Mutating a minibinder against the urease accessory protein UreE

The target is UreE from Bacillaceae, an accessory protein that helps deliver nickel to urease.

Target sequence, possibly a single domain: MIIDHIVTHIDEMDKDQLAKYHKEKVYLESSDLVKRIQRVKTDHGKELGIRLKDARDLVAGDVLFMDDHNMIVVDVMPDDLLIIKPRTIQEMGNIAHQLGNRHLPAQFEGDEMFVQYDYLVEELLQELAIPFEREKRKVKQAFRHIGHSHG

Starting 65-residue minibinder: NLSPADRGEIRRLRALLDIYQGLMDVADAMIEAGIYPGEAERLYEELEELFFADFRELERILAAQ

Predicted structure:
């Protein structure tokens, strides 16, 4: 099966509509979400070829295939993350500037900053006394460097 | 249900698809970095065609069982 477009996203569907489908999963590493072309395998062992013509990243919850009773949905393998919890905008500004100078891609949600685990980043956070946690967590989207696009 | 010849061909095709993927990943990185981006884009397009020609053949063999 060759997938050449994303059908929908599970967040765009009614709960009642969603409940009607059996969900077959494609588990991707977060780094593979950026790949327009890739061979993937579902949790039922089915091999799919992804062939997207637009340079849109895959995201967790993207529906690759849908028939009357079944759907194939993207899920993401957990990343080992540092969840950075600055207490002030000054702390956020400081750590974001320092990690930006190191070219580290980051994601932001609310007051929190997320980066992939790096021992040197952990040491920096400890030195700056900025609160953080280390956690395996599924991200919804790929980590990308600022100013780069596949456009 | 697969013959020894079919199992060998499946292994070969999967290996080729992995090679094409690795080369496409390199071409994509070159495009992003602005390193010979025109040439890298042409290479990516050629690899895409090879990838899906061999992927369709893999599907055909697996479907024939």
């Amino acid at each position: 099966m060759i997938i050449d477009h994303i059908v929908t996203h599970i967040d765009e569907m009614d709960k009642d509509q969603l409940a009607k489908y059996h969900k077959e999963k494609v588990y991707l590493e977060s780094s593979d979400l950026v790949k327009r072309i890739q061979r993937v395998k579902t949790d039922h062992g089915k091999e799919l070829g992804i062939r997207l013509k637009d340079a849109r990243d895959l995201v967790a919850g993207d529906v690759l295939f849908m028939d009357d009773h079944n759907m194939i949905v993207v899920d993401v393998m957990p990343d080992d993350l540092l969840i950075i919890k600055p207490r002030t905008i000054q702390e956020m500004g400081n750590i974001a500037h320092q990690l930006g100078n190191r070219h580290l891609p980051a994601q932001f949600e609310g007051d929190e900053m997320f980066v992939q685990y790096d021992y040197l980043v952990e040491e920096l956070l400890q030195e700056l006394a900025i609160p953080f946690e280390r956690e395996k967590r599924k991200v919804k989207q790929a980590f990308r460097h600022i100013g780069h696009s596949h456009g | 249900n697969l013959s020894p010849a079919d199992r060998g061909e499946i292994r070969r095709l999967r290996a080729l698809l992995d090679i094409y993927q690795g080369l496409m990943d390199v071409a994509d990185a070159m495009i992003e970095a602005g390193i010979y981006p025109g040439e890298a884009e042409r290479l990516y397009e050629e690899l895409e065609e090879l990838f899906f020609a061999d992927f369709r053949e893999l599907e055909r063999i697996l479907a024939a069982q």

The site lies mostly on beta strands. Target Ile2, Ile37, Leu48 and Gly49 offer a nonpolar surface, with the charges of target Lys35, Arg36, Arg39, Glu47 and Arg51 around it. The binder lays two helices across this surface.

All structures and binding outcomes here are computed predictions, not measurements. Each round mutates the best binder so far, called the reference.

Round 1. E48F replaces binder Glu48, which sits in helix 2, forms salt bridges with target Arg36 and Arg51, and rests against target Ile37. When E48F is introduced, predicted binding is greatly weakened, and the starting design remains the reference. No reliable complex emerges. A phenyl ring cannot pair with arginine as a carboxylate does, and it may also crowd the site.

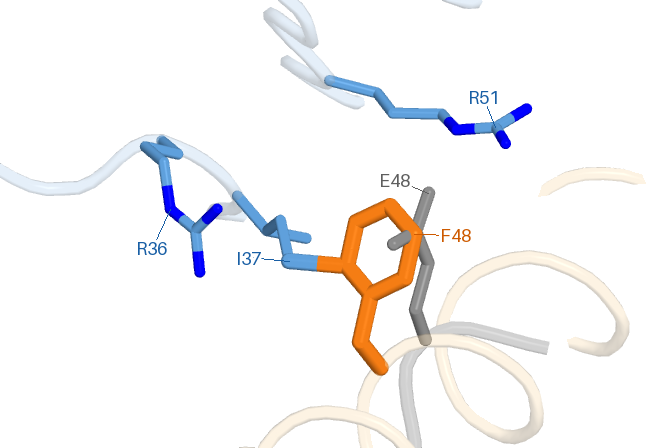
E48F beside target Arg36, Ile37 and Arg51, with the old side chain gray, the new one orange and target residues blue. The close-ups each come from a single predicted structure, whose polar contacts are dashed; the text follows the consensus of the predictions, so the two can differ.

Round 2. E32N+E59I changes binder Glu32, which touches target His148 from helix 1, and binder Glu59, which hydrogen-bonds to the backbone of target Met1 from helix 2. If both are applied, predicted binding falls steeply, so neither is kept. The binder's placement becomes uncertain. It may have lost anchors at the edges of the site, though the two effects cannot be separated.

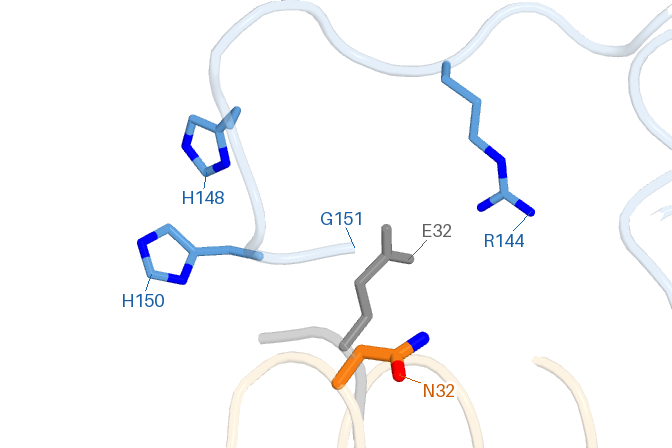
E32N with target Arg144, His148, His150 and Gly151.

Round 3. M24L alters binder Met24, which leans on target Ile37 from helix 1. The variant outperforms the reference in predicted binding and takes its place. Leu24 meets the same isoleucine. Leucine is branched and less flexible than methionine, so it may fit this nonpolar spot while giving up less freedom of movement.

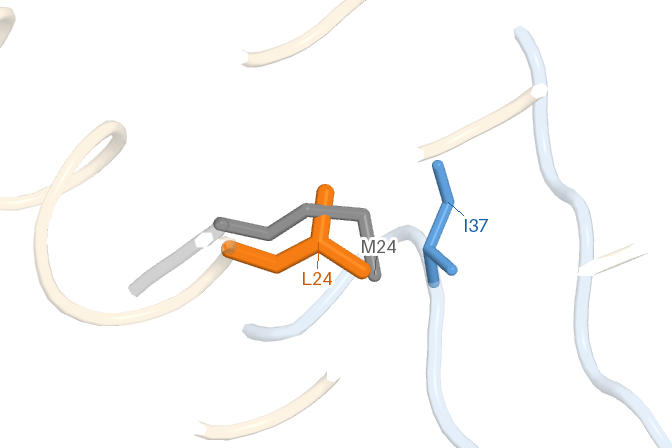
M24L with target Ile37.

Round 4. L17W puts tryptophan in place of binder Leu17, a helix 1 residue lying against target Arg39. When it enters the reference, modelled binding is much weaker, and the mutation is dropped. There is no dependable docking to inspect, but the indole is plausibly too large for the space beside that arginine.

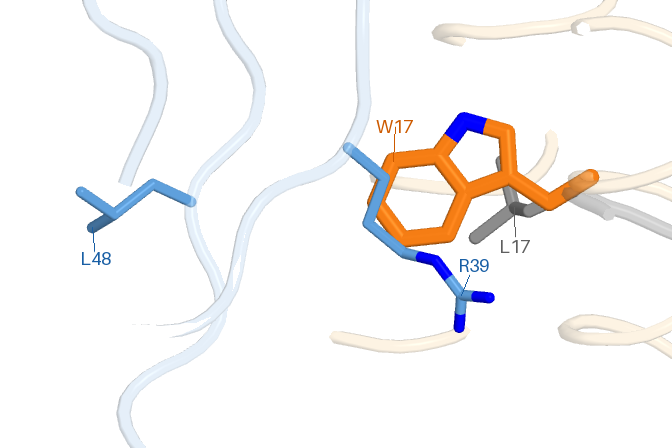
L17W with target Arg39 and Leu48.

Round 5. R14D+F52Q involves both helices. Binder Arg14 pairs with target Glu47 near the like charge of target Arg39, while binder Phe52 covers target Ile2, Ile37, Gly49 and Arg51. If the pair is applied, expected binding drops sharply, and the reference stands. The complex cannot be placed with confidence. Aspartate could repel target Glu47, and glutamine would cover nonpolar surface poorly; either might be responsible.

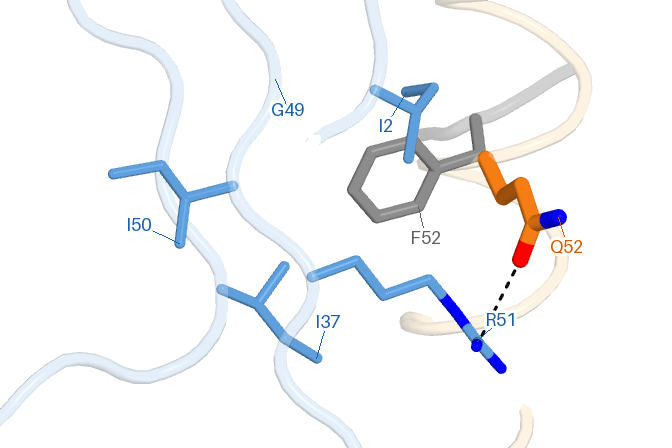
F52Q with target Ile2, Ile37, Gly49, Ile50 and Arg51.

Round 6. L24G+E49K changes binder Leu24, the neighbor of target Ile37, and binder Glu49, which forms a salt bridge from helix 2 to target Arg51. The variant's predicted binding falls far short of the reference, and it is set aside. No trustworthy arrangement is found. Glycine offers no side chain and tends to loosen helices, while lysine brings positive charge toward an arginine, so both could contribute.

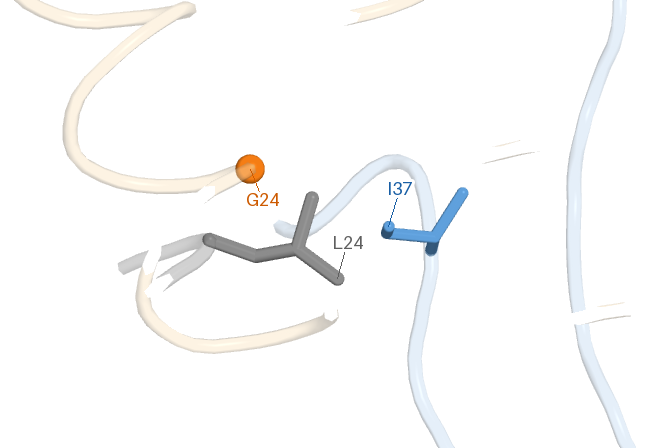
L24G with target Ile37.

Round 7. E48V+E49Y+L58K+E59K rewrites part of helix 2. Binder Glu48 pairs with target Arg36 and Arg51, and binder Glu49 with the latter. Binder Leu58 grazes target Glu47, and binder Glu59 bonds to the backbone of target Met1. When these mutations are introduced, predicted binding is severely weakened, and none is retained. The binding geometry is unresolved. Trading acids for neutral and positive residues probably suits this arginine-rich surface poorly.

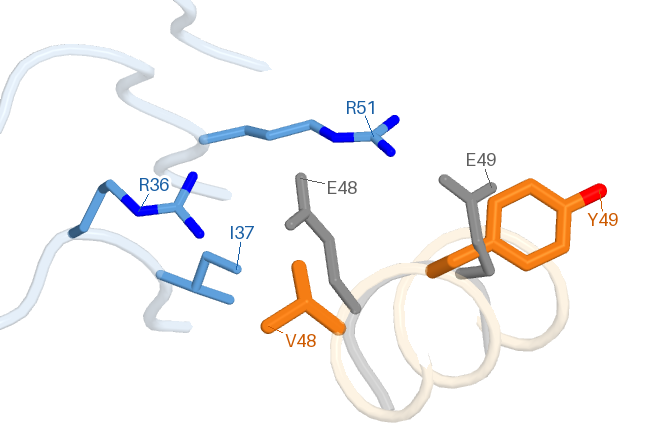
E48V and E49Y laid onto the earlier design's pose, with target Arg36, Ile37 and Arg51.

Round 8. F52M+F55V replaces neighboring rings on helix 2. Binder Phe52 spans target Ile2, Ile37, Gly49 and Arg51, and binder Phe55 contacts target Ile2, Arg39, Leu48 and Gly49. If both are applied, computed binding goes far down, and the rings stay. The binder finds no convincing position. Both replacements are hydrophobic, which suggests that size and shape also matter at one or both positions.

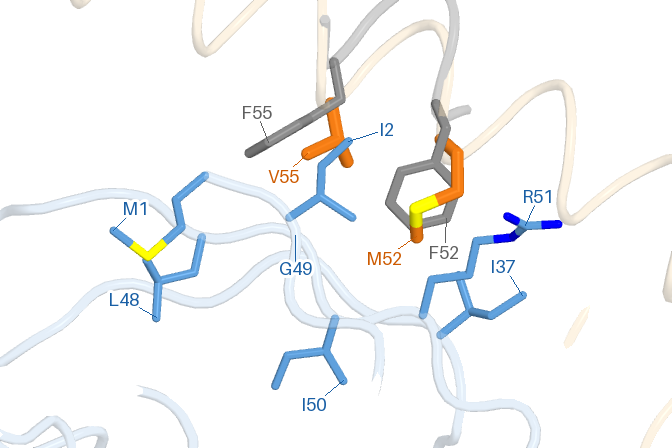
F52M and F55V with target residues including Ile2, Ile37, Leu48, Gly49 and Arg51.

Round 9. D25Q changes binder Asp25 in helix 1, the salt-bridge partner of target Lys35. The variant underperforms the reference in predicted binding and is not kept. Gln25 still touches the lysine, but without the charge pairing, a likely cause. Contacts also shift elsewhere: binder Gln21 moves its hydrogen bond from the backbone of target Ile37 to that of Arg39, and binder Tyr44 and Glu48 lose their respective packing and salt bridge with target Arg36.

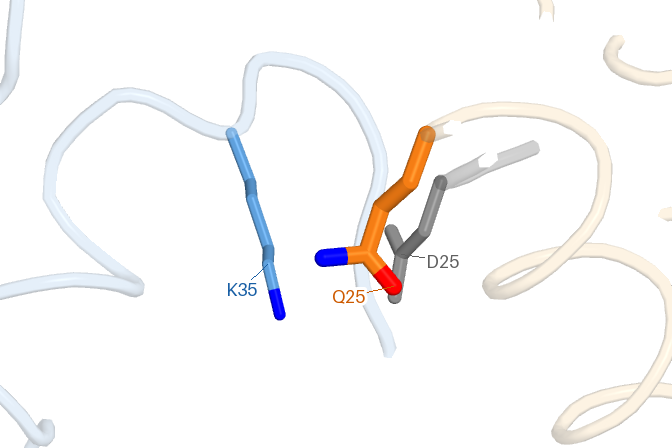
D25Q with target Lys35.

Round 10. E49N+F51Y alters binder Glu49, paired with target Arg51, and binder Phe51, which lies over target Ile37, Gln38 and Arg39 from helix 2. When both are introduced, predicted binding weakens, and the reference holds. Asn49 only brushes target Arg51. Tyr51 keeps target Ile37 but exchanges its other packing for a hydrogen bond to the backbone of target Arg39. That bond apparently does not repay the combined losses.

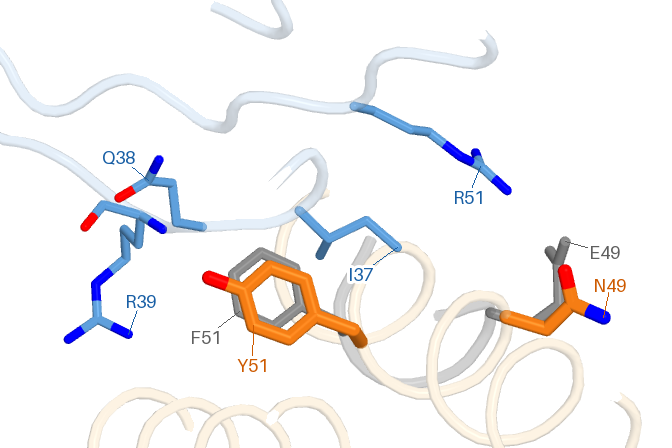
E49N and F51Y with target Ile37, Gln38, Arg39 and Arg51.

Round 11. L17M+G22P changes two helix 1 residues: binder Leu17, against target Arg39, and binder Gly22, which has no lasting target contact. The variant outperforms the reference in modelled binding, and both mutations carry forward. Met17 stays against target Arg39, now joined by binder Arg14, while Pro22 does not engage the target. Binder Glu48 loses its bridge to target Arg36, and binder Arg56 leaves target Ile2. These contacts do not clearly explain the gain, especially as proline usually strains a helix.

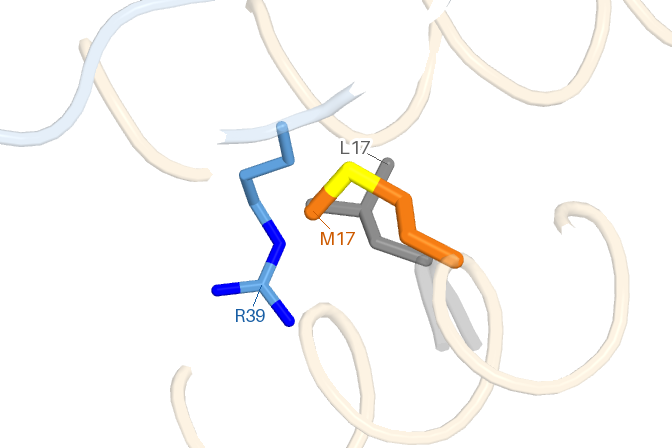
L17M with target Arg39.

Round 12. G8A+L23R+D28A+Y36E affects helix 1 and the following loop. Of the original binder residues, only Asp28 steadily engages the target, through a salt bridge to its Arg36. If the set is applied, predicted binding goes up, giving a new reference. None of the new side chains makes a persistent target contact. The benefit may lie within the binder, perhaps in alanine's preference for helices, but no single mutation can be credited.

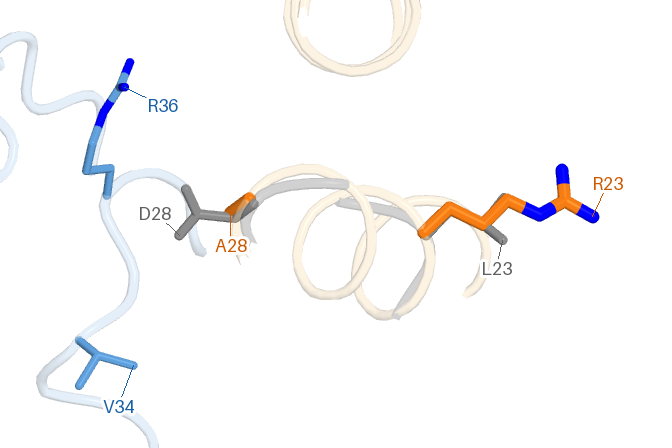
D28A and L23R with target Val34 and Arg36.

Round 13. D25V returns to binder Asp25, which both touches target Lys35 and pairs with its charge. When valine is introduced, predicted binding is weakened, so aspartate stays. Val25 keeps the touch without the salt bridge, and binder Glu32 loses contact with target His148. As with glutamine, simply lying beside the lysine seems insufficient.

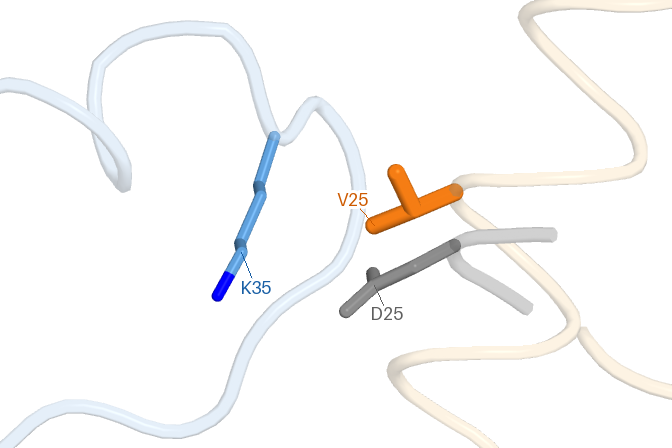
D25V with target Lys35.

Round 14. F55V alone replaces binder Phe55, which now reaches target Ile2, Arg39, Glu47, Leu48 and Gly49. If it is applied, expected binding falls a long way, and the reference is unchanged. Val55 retains only target Ile2, although binder Phe52 picks up target Ile50. Valine is probably too short to cover the strand surface that the ring spans.

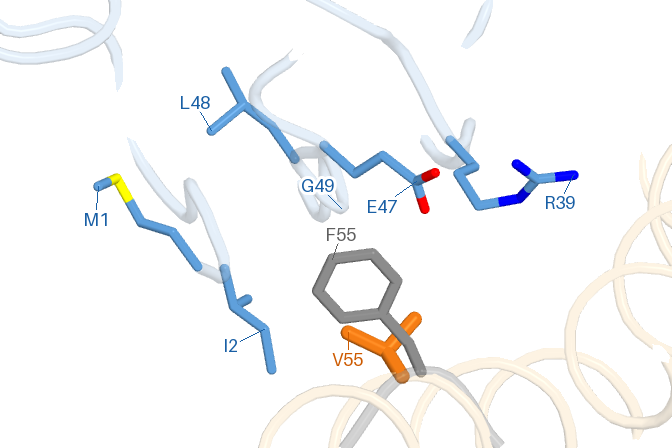
F55V with target Met1, Ile2, Arg39, Glu47, Leu48 and Gly49.

Round 15. Y44E+E49I+F55Y+E59Y runs along helix 2. Binder Tyr44 rests on target Arg36 and Ile37, binder Phe55 covers the patch around target Gly49, and binder Glu59 holds target Met1. Binder Glu49 no longer has a regular partner. The variant badly underperforms the reference in predicted binding and is discarded. With no reliable complex, the cause is open; lost packing at binder position 44 and a buried hydroxyl at 55 are among the candidates.

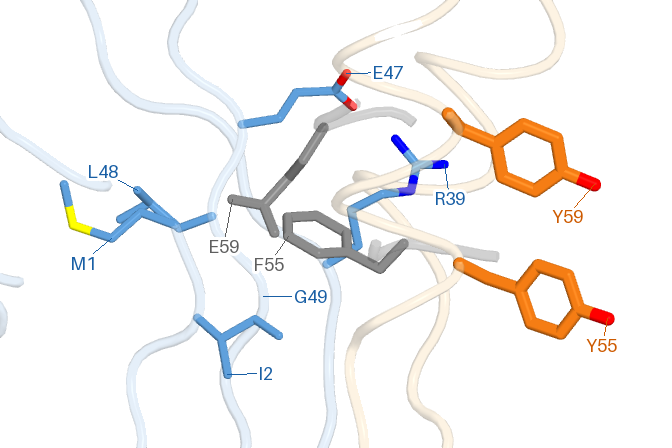
F55Y and E59Y laid onto the earlier design's pose, with target residues including Met1, Ile2, Arg39 and Gly49.

Round 16. E49Q swaps acid for amide at binder Glu49, which has no consistent target contact in the reference. When it is introduced, predicted binding is essentially unchanged, and the reference keeps glutamate. Gln49 is likewise unengaged, suggesting that this charge matters little in the present design.

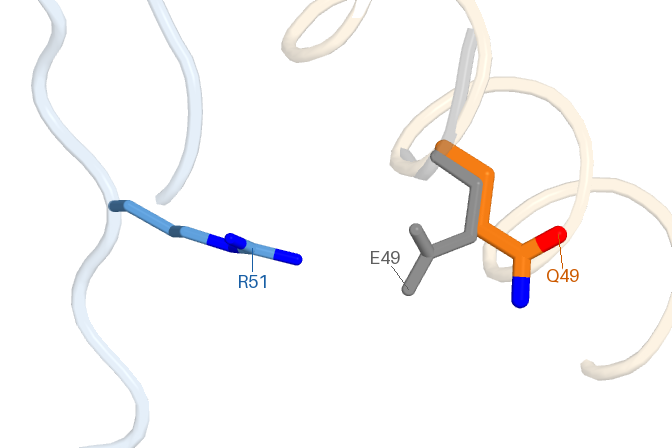
E49Q with target Arg51.

Round 17. D25E+E49R+F52Y+R56Y changes binder Asp25, paired with target Lys35; the unengaged binder Glu49; binder Phe52, over the nonpolar patch; and binder Arg56, near the like charge of target Arg51. If all are applied, computed binding drops heavily, and none is adopted. Tyr52 keeps the ring's contacts and adds hydrogen bonds to the backbone of target Ile50 and Arg51. Tyr56 reaches target Ile2, while Arg49 finds no partner. However, Glu25 touches target Lys35 without a salt bridge, and binder Glu48 stops lying against target Arg51. Those losses, the cost of burying a hydroxyl or the charge reversal may outweigh the additions.

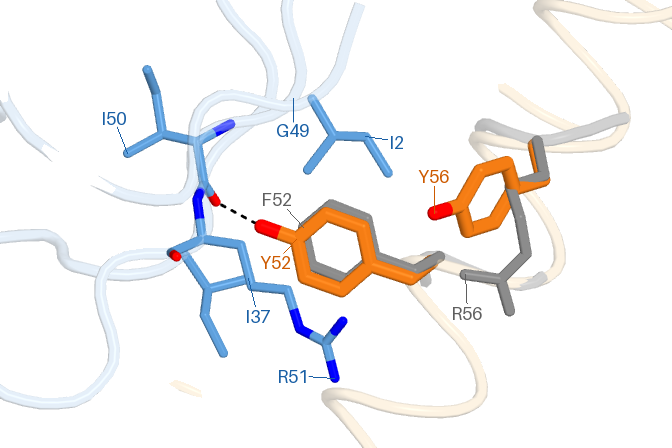
F52Y and R56Y with target Ile2, Ile37, Gly49, Ile50 and Arg51.

Round 18. E41R reverses the charge of binder Glu41, a helix 2 residue without a stable target contact. The variant's predicted binding parallels the reference, which is retained. Arg41 also stays clear of the target, probably explaining the tolerance. Binder Glu32 loses its contact with target His148 at no evident cost.

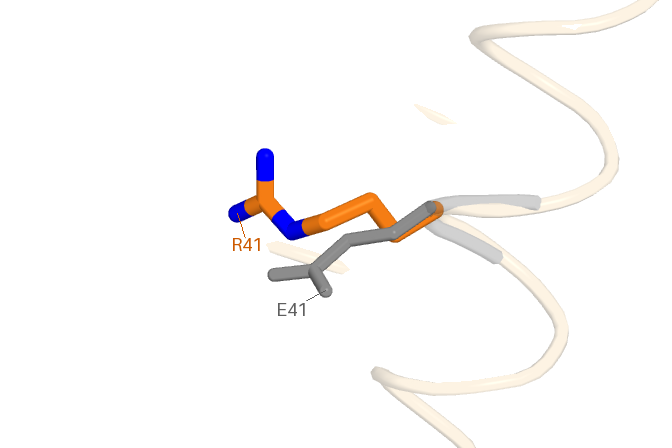
E41R, with no target residue close enough to be drawn.

The best design is the reference from round 12, carrying G8A+L17M+G22P+L23R+M24L+D28A+Y36E. It is predicted to bind far better than the start, with a confidently modelled interface.

Final sequence: NLSPADRAEIRRLRALMDIYQPRLDVAAAMIEAGIEPGEAERLYEELEELFFADFRELERILAAQ

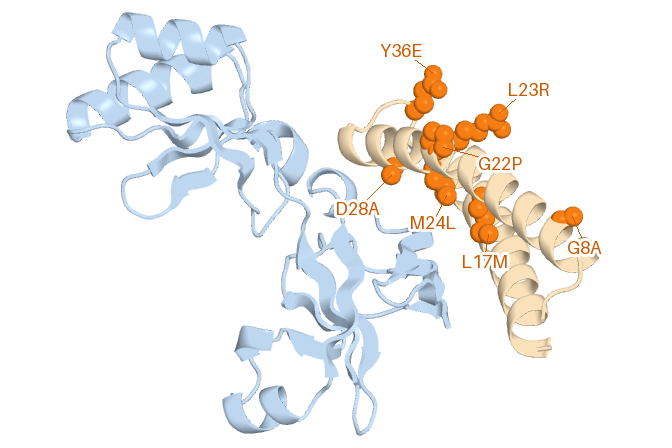
The final complex, with the target pale blue, the binder pale orange and side chains that differ from the start as orange spheres.

The predictions favor a nonpolar center on the binder. Its Phe51, Phe52 and Phe55 cover the strands around target Ile2, Ile37 and Gly49, supported by binder Leu24 and Tyr44. Single mutations show a preference for phenylalanine over valine at 55 and leucine over methionine at 24; evidence for the other rings comes from combined changes. Binder position 17 accommodates leucine or methionine beside target Arg39.

Around that center, the predictions favor well-placed acids, most clearly binder Asp25 facing target Lys35 and binder Glu48 facing target Arg51. The final model also pairs binder Arg14, Asp18 and Glu32 with target Glu47, Arg39 and Arg144, respectively, while binder Gln21 and Glu59 hydrogen-bond to the target backbone, though none of these is tested alone. Not every acid is needed: binder positions 41 and 49 tolerate the single changes tried, and the best design lacks Asp28.

The changes to avoid, on these predictions, are tryptophan at binder position 17, neutral replacements at 25 or 48, and valine at 55. Every variant that turns a central phenylalanine into tyrosine also fares worse, always alongside other mutations, so an added hydrogen bond is no assurance of better predicted binding.